# Designing a minibinder against a MarR family regulator

The site on this target, a MarR family transcriptional regulator from Bacillota, mixes aromatic and aliphatic side chains with acidic and basic ones. A binder has to cover the greasy surfaces while leaving the nearby charges either paired or in water.

Target sequence: MNRVFDQALMAYNKETKKLDDLYRSAAKTCGMAECAFWILYTLRVEEKSFTQAEICEFLVEPKQTVNSALKKLVAEGYLALSAGTDQRSKLVRLTPKGEQLARERVDRIPEAEAAALRAMSPDDRAAFLRLTRQYRLLFEQQLRTLSSQGGTPPDPAAQQ

Starting binder, 67 residues: MSFALAQRAYRRLMRLYLKFLARKNGGSDDDDDEFFSQFDDPDGDEAFLKFFEKVLDRLDDFFERFE

The predicted pose of the binder on its target:
């Protein structure tokens, strides 16, 4: 394996872990479990209404984990469920108490993210976003190649 | 969609895809089995892959806004 690429991948993974740790710390500072933090963050930064199902898809979280966090946030008075556009969906909304909590504790996080991006030069910011997308697409291609080579996964004993 | 949400969704989705591949090879020990239980039916693989593509399309739309 090429040592230069191993070192670059290790550095990338280390930075990713540091960033994950920053968000875990941010949720702790906001006084809430990580799933609850991301639910509130999502409702504050996105310009759409969400059903419970849409939140699960948006966060890429198990339905049980999201539903448990939503139930707790509703019980604490931060969220309310209301009738959706059909009988199988209910919209998740911040209550006035939830809005106040988000303003006081959550909003500082997307504001800090925006400030960090603004501190980059325009060229560097554009390159950062472009290269992040590029790496994602290239990695996705490699993962799809693994699926094609494996097809239906073979019995390891039968093929190796 | 914020950049943080996009990156988080991407990382989680890629881990799930690797787990999905491992389940097809019979070797998965990942603790994400709870996530896949929502797709446990005769069409579970198709349902997961449809979910996977839906999330990827959303990520593509997000990143295209910055090109």
């Amino acid at each position: 394996m090429n040592r230069v690429f191993d070192q670059a991948l290790m550095a990338y993974n280390k930075e990713t872990k540091k960033l994950d740790d920053l968000y875990r710390s941010a949720a702790k500072t906001c006084g809430m479990a990580e799933c609850a933090f991301w639910i509130l963050y999502t409702l504050r930064v996105e310009e759409k209404s969400f059903t419970q199902a849409e939140i699960c898809e948006f966060l890429v979280e198990p339905k049980q984990t999201v539903n448990s966090a939503l139930k707790k946030l509703v019980a604490e008075g931060y969220l309310a469920l209301s009738a959706g556009t059909d009988q199988r969906s209910k919209l998740v909304r911040l209550t006035p108490k939830g809005e106040q909590l988000a303003r006081e504790r959550v909003d500082r996080i997307p504001e800090a993210e925006a400030a960090a991006l603004r501190a980059m030069s325009p060229d560097d910011r554009a390159a950062f976003l472009r290269l992040t997308r590029q790496y994602r697409l290239l990695f996705e291609q490699q993962l799809r190649t693994l699926s094609s080579q494996g097809g239906t996964p073979p019995d390891p004993a039968a093929q190796q | 969609m914020s950049f943080a949400l996009a990156q988080r969704a991407y990382r989680r989705l890629m881990r799930l895809y690797l787990k999905f591949l491992a389940r097809k090879n019979g070797g998965s020990d990942d603790d994400d089995d709870e996530f896949f239980s929502q797709f446990d039916d005769p069409d579970g693989d198709e349902a997961f892959l449809k979910f996977f593509e839906k999330v990827l399309d959303r990520l593509d739309d997000f990143f295209e806004r910055f090109e």

Nothing here is measured in a lab: structures and outcomes alike are computed. Each round edits the template, meaning the best binder so far, and is compared with it.

## Helix 3 and the charged patches

Round 1. With leucine in place of Phe63, the binder may well bind the target less avidly. The phenylalanine, on helix 3, lies against target Thr132, Arg133 and Arg136, whereas leucine reaches only Arg133. A broad ring probably covers this surface better, and Phe63 stays.

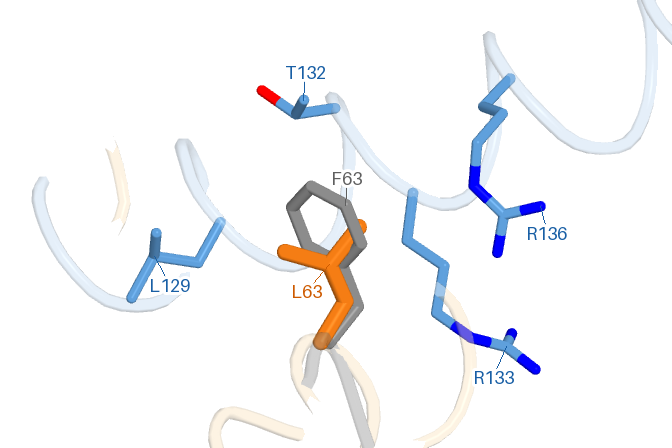
Leucine (orange) in place of Phe63 (gray), with target Leu129, Thr132, Arg133 and Arg136 (blue). Each close-up shows one of several predicted models, with close polar atoms joined by dashes; the description keeps to bonds found in a majority of the models.

Round 2. Following edits that put histidine in place of Arg8, lysine in place of Arg12 and aspartate in place of Glu53, the complex shows impaired predicted binding. In the template, both helix 1 arginines pair with target Glu61 and hydrogen-bond to the neighboring backbone, while binder Glu53 pairs with target Arg144. Shorter side chains may fall short of these partners, but the variant cannot be placed reliably and no single edit can be blamed. All are dropped.

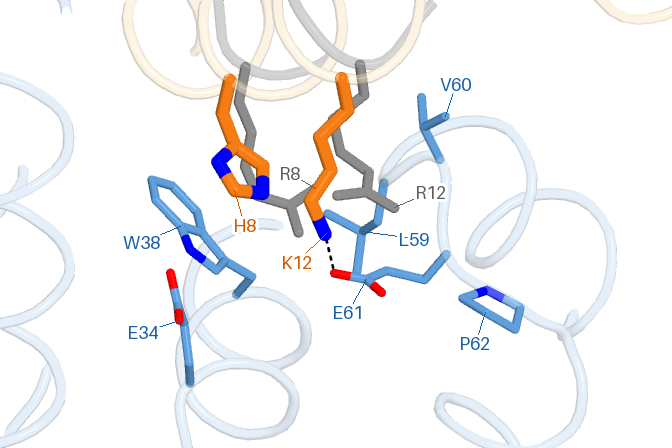
Histidine in place of Arg8 and lysine in place of Arg12, with target Trp38, Leu59, Val60 and Glu61.

Round 3. With alanine in place of Leu13, leucine in place of Phe51 and glutamine in place of Glu67, binding is predicted to be roughly maintained. Position 13 only grazes target Val60 either way. Position 51 keeps target Glu57 but loses Val60, and the binder's last residue gives up its salt bridge to target Arg133. These contacts seem dispensable, but without a gain the template stands.

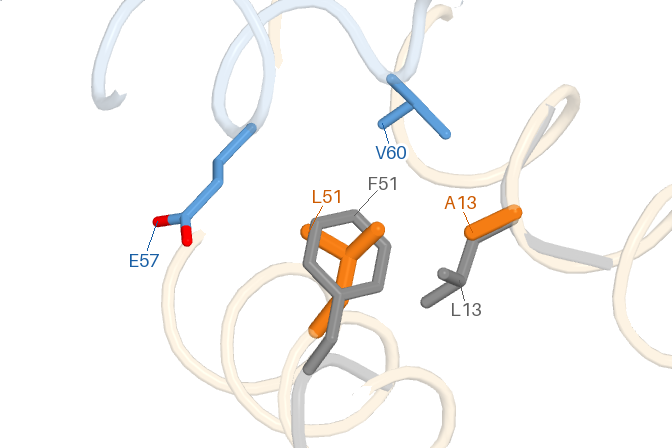
Alanine in place of Leu13 and leucine in place of Phe51, with target Glu57 and Val60.

## Helix 1 and its neighbors

Round 4. The modeled complex suggests that tyrosine in place of Leu5 loosens binding. The leucine nestles among target Trp38, Tyr41, Thr42, Glu46 and Phe58. The variant has no dependable pose, so crowding by the larger, more polar ring is only an inference. Leu5 remains.

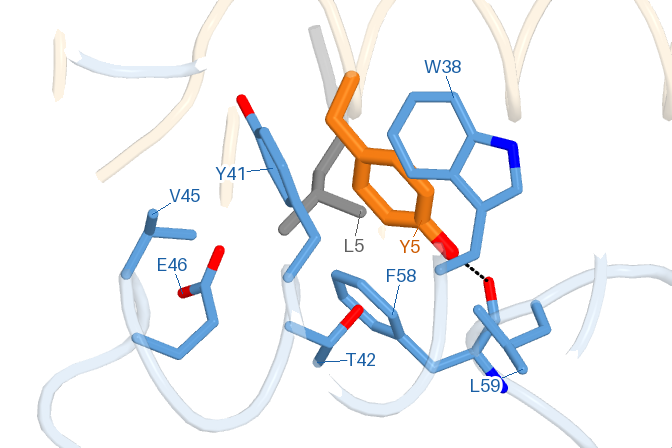
Tyrosine in place of Leu5, with target Trp38, Tyr41, Thr42, Glu46 and Phe58.

Round 5. If the binder takes serine in place of Lys19, its complex is expected to form more readily. Neither residue at this helix 1 position makes lasting contact with the target, and the contacts do not explain the gain. Ser19 enters the template.

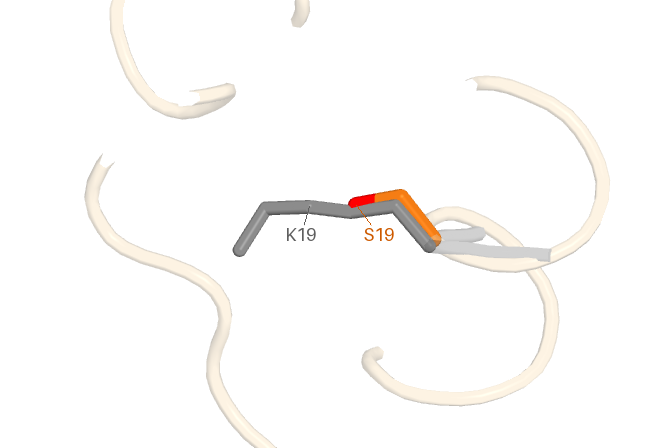
Serine in place of Lys19, with no target residue near enough to draw.

Round 6. For valine in place of Met1, glutamate in place of Ala9 and leucine in place of Glu34, the computed call is far worse. Val1 adds target Glu46 to its Phe58 contact, Glu9 presses on target Val60, which alanine only brushes, and Leu34 on helix 2 adds target Gln64 to Pro62. A new charge against a greasy side chain may be costly, though that edit is not tested alone. The template is unchanged.

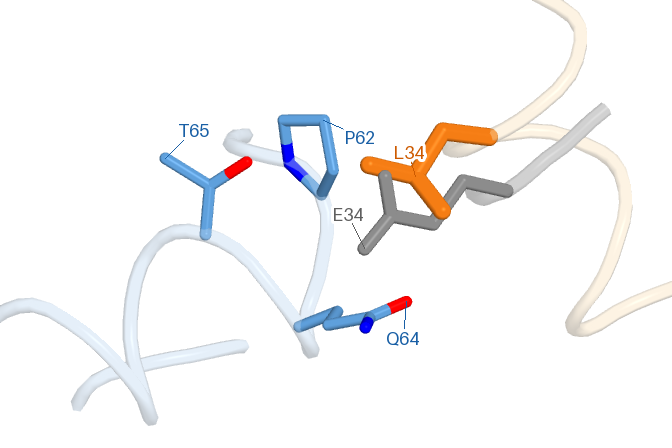
Leucine in place of binder Glu34, with target Pro62, Gln64 and Thr65.

Round 7. With glutamine in place of Arg8, lysine in place of Arg11 and lysine in place of Leu16, the binder is predicted to bind far less avidly. Gln8 still touches target Trp38 but loses the Glu61 salt bridge and the hydrogen bond to the target's Leu59 backbone. Lys11 keeps the pairing with target Asp20 but leaves Thr16, and position 16 stays marginal. The lost Arg8 bonds are a plausible cause, and none of the edits is kept.

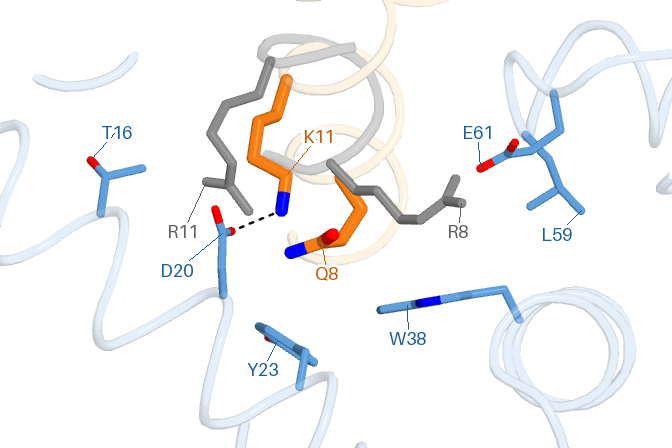
Glutamine in place of Arg8 and lysine in place of Arg11, with target Thr16, Asp20, Trp38 and Glu61.

Round 8. With tyrosine in place of Leu5, now on the Ser19 template, the complex shows severely impaired predicted binding. Leucine contacts target Trp38, Tyr41, Thr42 and Glu46 here, while tyrosine again yields no trustworthy arrangement. This supports the idea of a tight pocket, and leucine is retained.

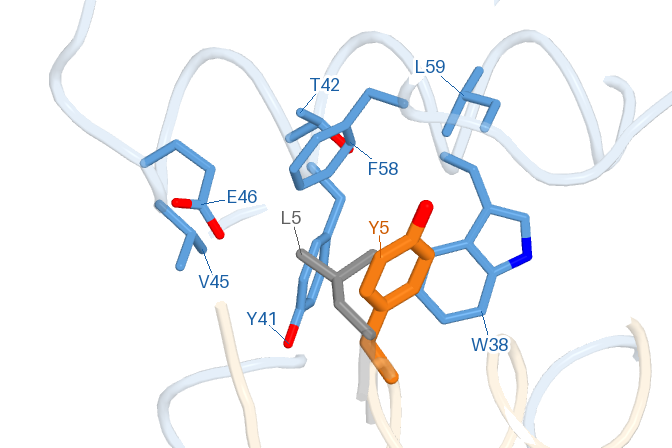
Tyrosine in place of Leu5, with target Trp38, Tyr41, Thr42 and Glu46.

Round 9. With phenylalanine in place of Ser2, valine in place of Tyr10 and arginine in place of Leu56, modeled binding is reduced. Phe2 rests on target Tyr41, Val45 and Pro110 but lacks serine's hydrogen bond to Tyr41. Val10 still meets target Arg136, and Arg56 still meets target Glu140 but brings its charge close to Arg144. The missing hydroxyl or the repulsion could be responsible, and the set is discarded.

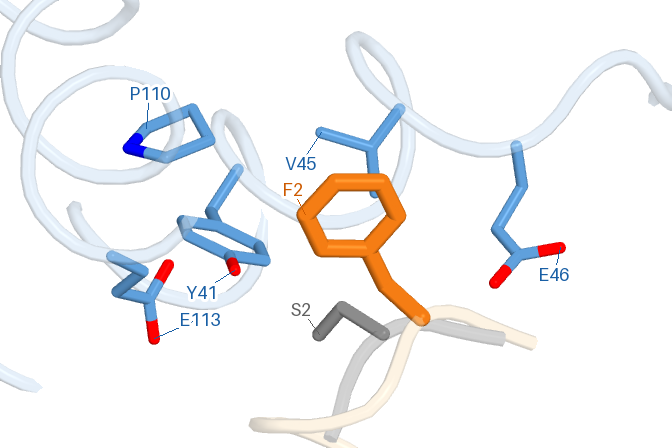
Phenylalanine in place of Ser2, with target Tyr41, Val45, Glu46 and Pro110.

Round 10. The modeled complex suggests that tyrosine in place of Met14, glutamine in place of Asn25 and tyrosine in place of binder Leu59 together loosen binding. Tyr14 spreads from target Phe139 onto Glu140 and Leu143, while binder Leu18 and Leu21 lose target Leu143 and Ser147. Position 25 remains off the interface and position 59 remains on target Arg136. Added bulk may lift this end of helix 1, and the template stays as it is.

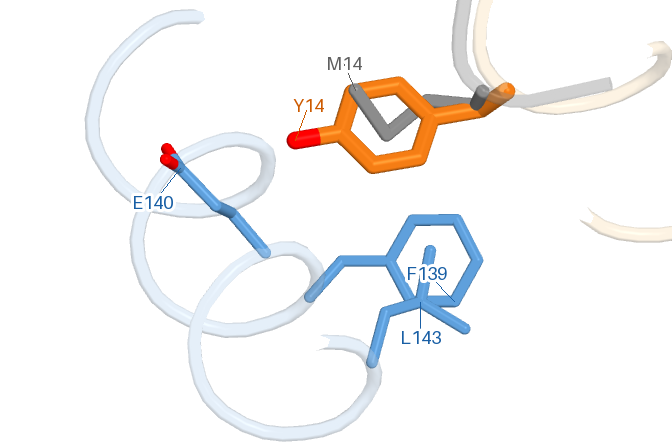
Tyrosine in place of Met14, with target Phe139, Glu140 and Leu143.

Round 11. If the binder takes isoleucine in place of Arg8, isoleucine in place of Met14 and glutamate in place of Gln38, the complex is expected to form much less readily. Ile8 retains only the contact with target Trp38, and binder Arg12 loses its hydrogen bond to the target's Val60 backbone. Ile14 gains target Leu143 and Glu38 gains a hydrogen bond to the target's Lys63 backbone, apparently too little to compensate. Nothing carries forward.

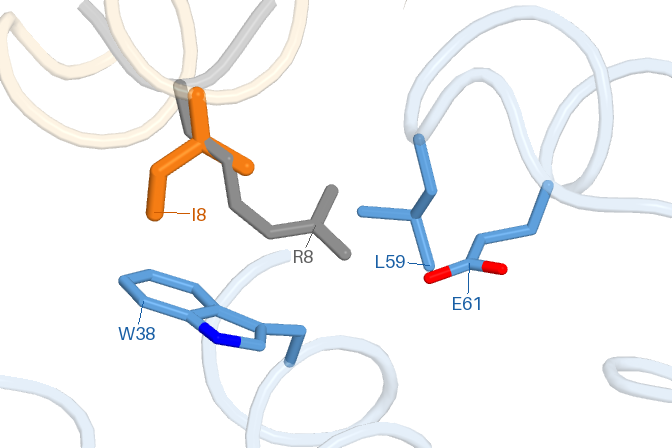
Isoleucine in place of Arg8, with target Trp38, Leu59 and Glu61.

## The binder's N-terminal region and helix 3

Round 12. For threonine in place of Ser2, valine in place of binder Leu59 and aspartate in place of Glu64, the computed call is better. Thr2 keeps the hydrogen bond to target Tyr41 and adds contact with Val45, though the backbone bond to Glu46 goes. Val59 stays on target Arg136, and Asp64 forms a salt bridge with target Arg133, which the glutamate scarcely meets in the template. Either new contact could help, and all three edits join the template.

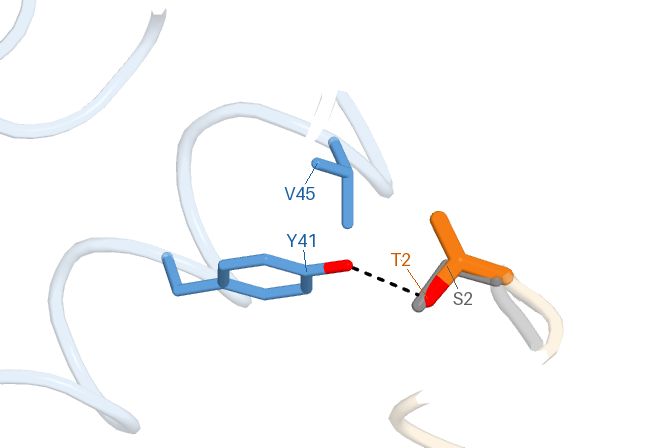
Threonine in place of Ser2, with target Tyr41 and Val45.

Round 13. With aspartate in place of Phe63, the binder is predicted to bind less avidly. Aspartate forms salt bridges with target Arg133 and Arg136 but gives up the ring's contacts with Leu129 and Thr132. Charge pairing seems a poor substitute for an aromatic surface here, so the edit is dropped.

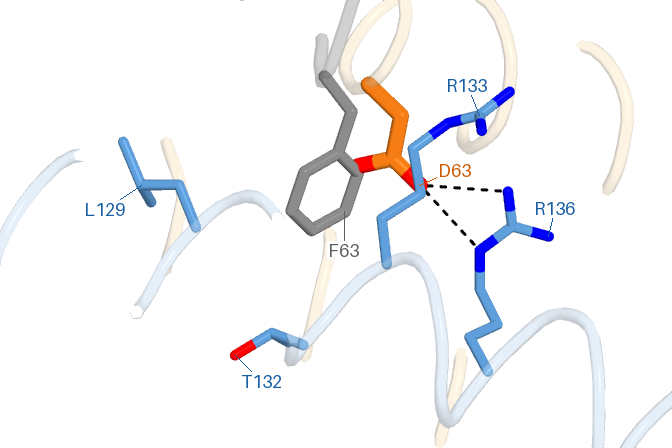
Aspartate in place of Phe63, with target Leu129, Thr132, Arg133 and Arg136.

Round 14. Following a lone edit, glutamine in place of Arg8, the complex shows impaired computed binding. Contact with target Trp38 survives, but the bonds to target Glu61 and Leu59 disappear, as does binder Arg12's hydrogen bond to target Val60. This isolates the value of Arg8, whose charge and reach probably secure the target's loop. It stays in the template.

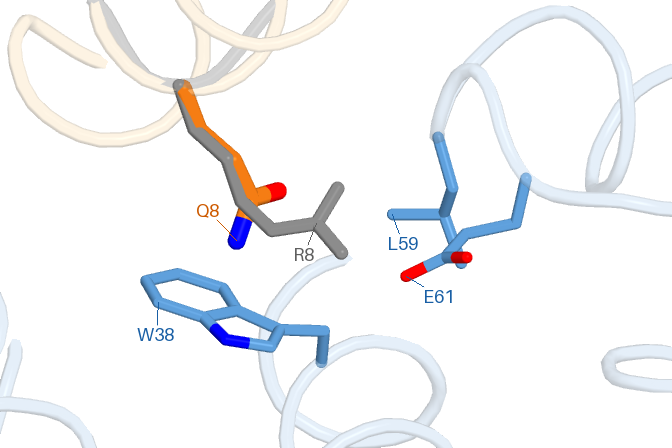
Glutamine in place of Arg8, with target Trp38, Leu59 and Glu61.

Round 15. With threonine in place of Ala4, valine in place of Leu5 and serine in place of Phe51, predicted binding is greatly reduced. Thr4 keeps target Tyr23 and gains hydrogen bonds to Tyr41 and Glu113. However, Val5 loses target Trp38 and Phe58, and Ser51 lets go of target Glu57 and Val60. The lost packing may outweigh the new bonds, and the edits are set aside.

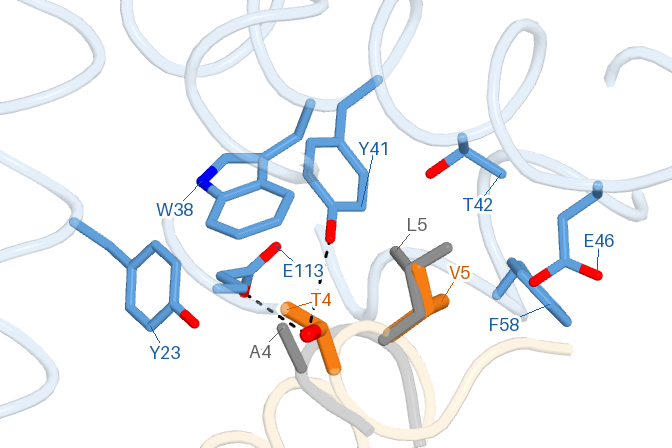
Threonine in place of Ala4 and valine in place of Leu5, with target Tyr23, Trp38, Tyr41, Phe58 and Glu113.

Round 16. The modeled complex suggests that arginine in place of Gly27, arginine in place of Lys54 and tyrosine in place of Phe63 together tighten binding. Loop position 27 has no persistent target contact either way, and Arg54 preserves the salt bridge to target Glu57. Tyr63 keeps target Leu129 and Arg133 but loses Thr132. The contacts offer no clear reason for the gain, and all three edits are adopted.

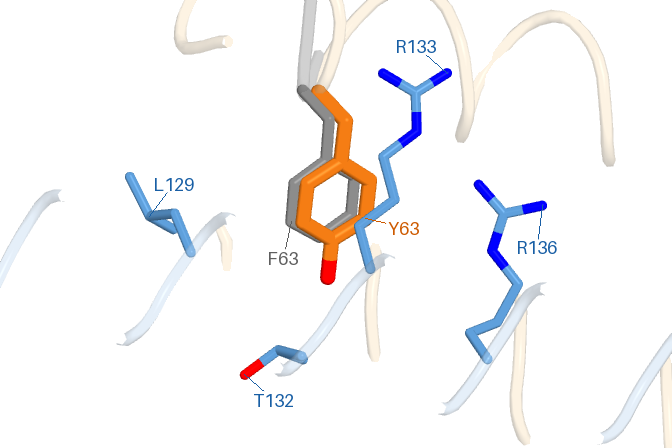
Tyrosine in place of Phe63, with target Leu129, Thr132, Arg133 and Arg136.

## The whole interface

The best design carries Thr2, Ser19, Arg27, Arg54, Val59, Tyr63 and Asp64. It is predicted to bind far better than the starting binder, with a confidently modeled interface.

Final sequence: MTFALAQRAYRRLMRLYLSFLARKNGRSDDDDDEFFSQFDDPDGDEAFLKFFERVLDRVDDFYDRFE

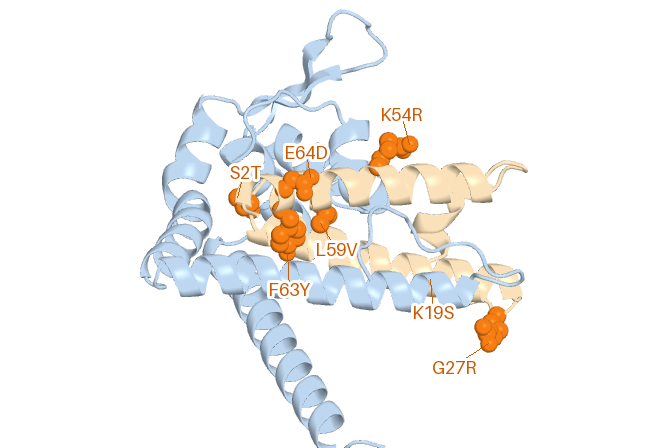
The final complex, with the target pale blue, the binder pale orange and side chains that differ from the start as orange spheres.

Near the binder's N-terminus, the predictions favor leucine at position 5 among the target's aromatic rings, and arginine at 8, accompanied by Arg12, against target Glu61 and the adjacent backbone. On helix 3 they favor an aromatic ring at 63, over target Leu129 and Arg133. Combined edits lend weaker support to a small hydroxyl-bearing residue at 2, for target Tyr41, and aspartate at 64, for target Arg133.

The predictions disfavor tyrosine at 5, a neutral replacement at 8, and leucine or aspartate at 63. Glutamate at 9, a bulky ring at 14 and arginine at 56 are suspect, though each appears only alongside other edits. Extra contacts alone are a poor guide, since several variants gain them and still fare worse.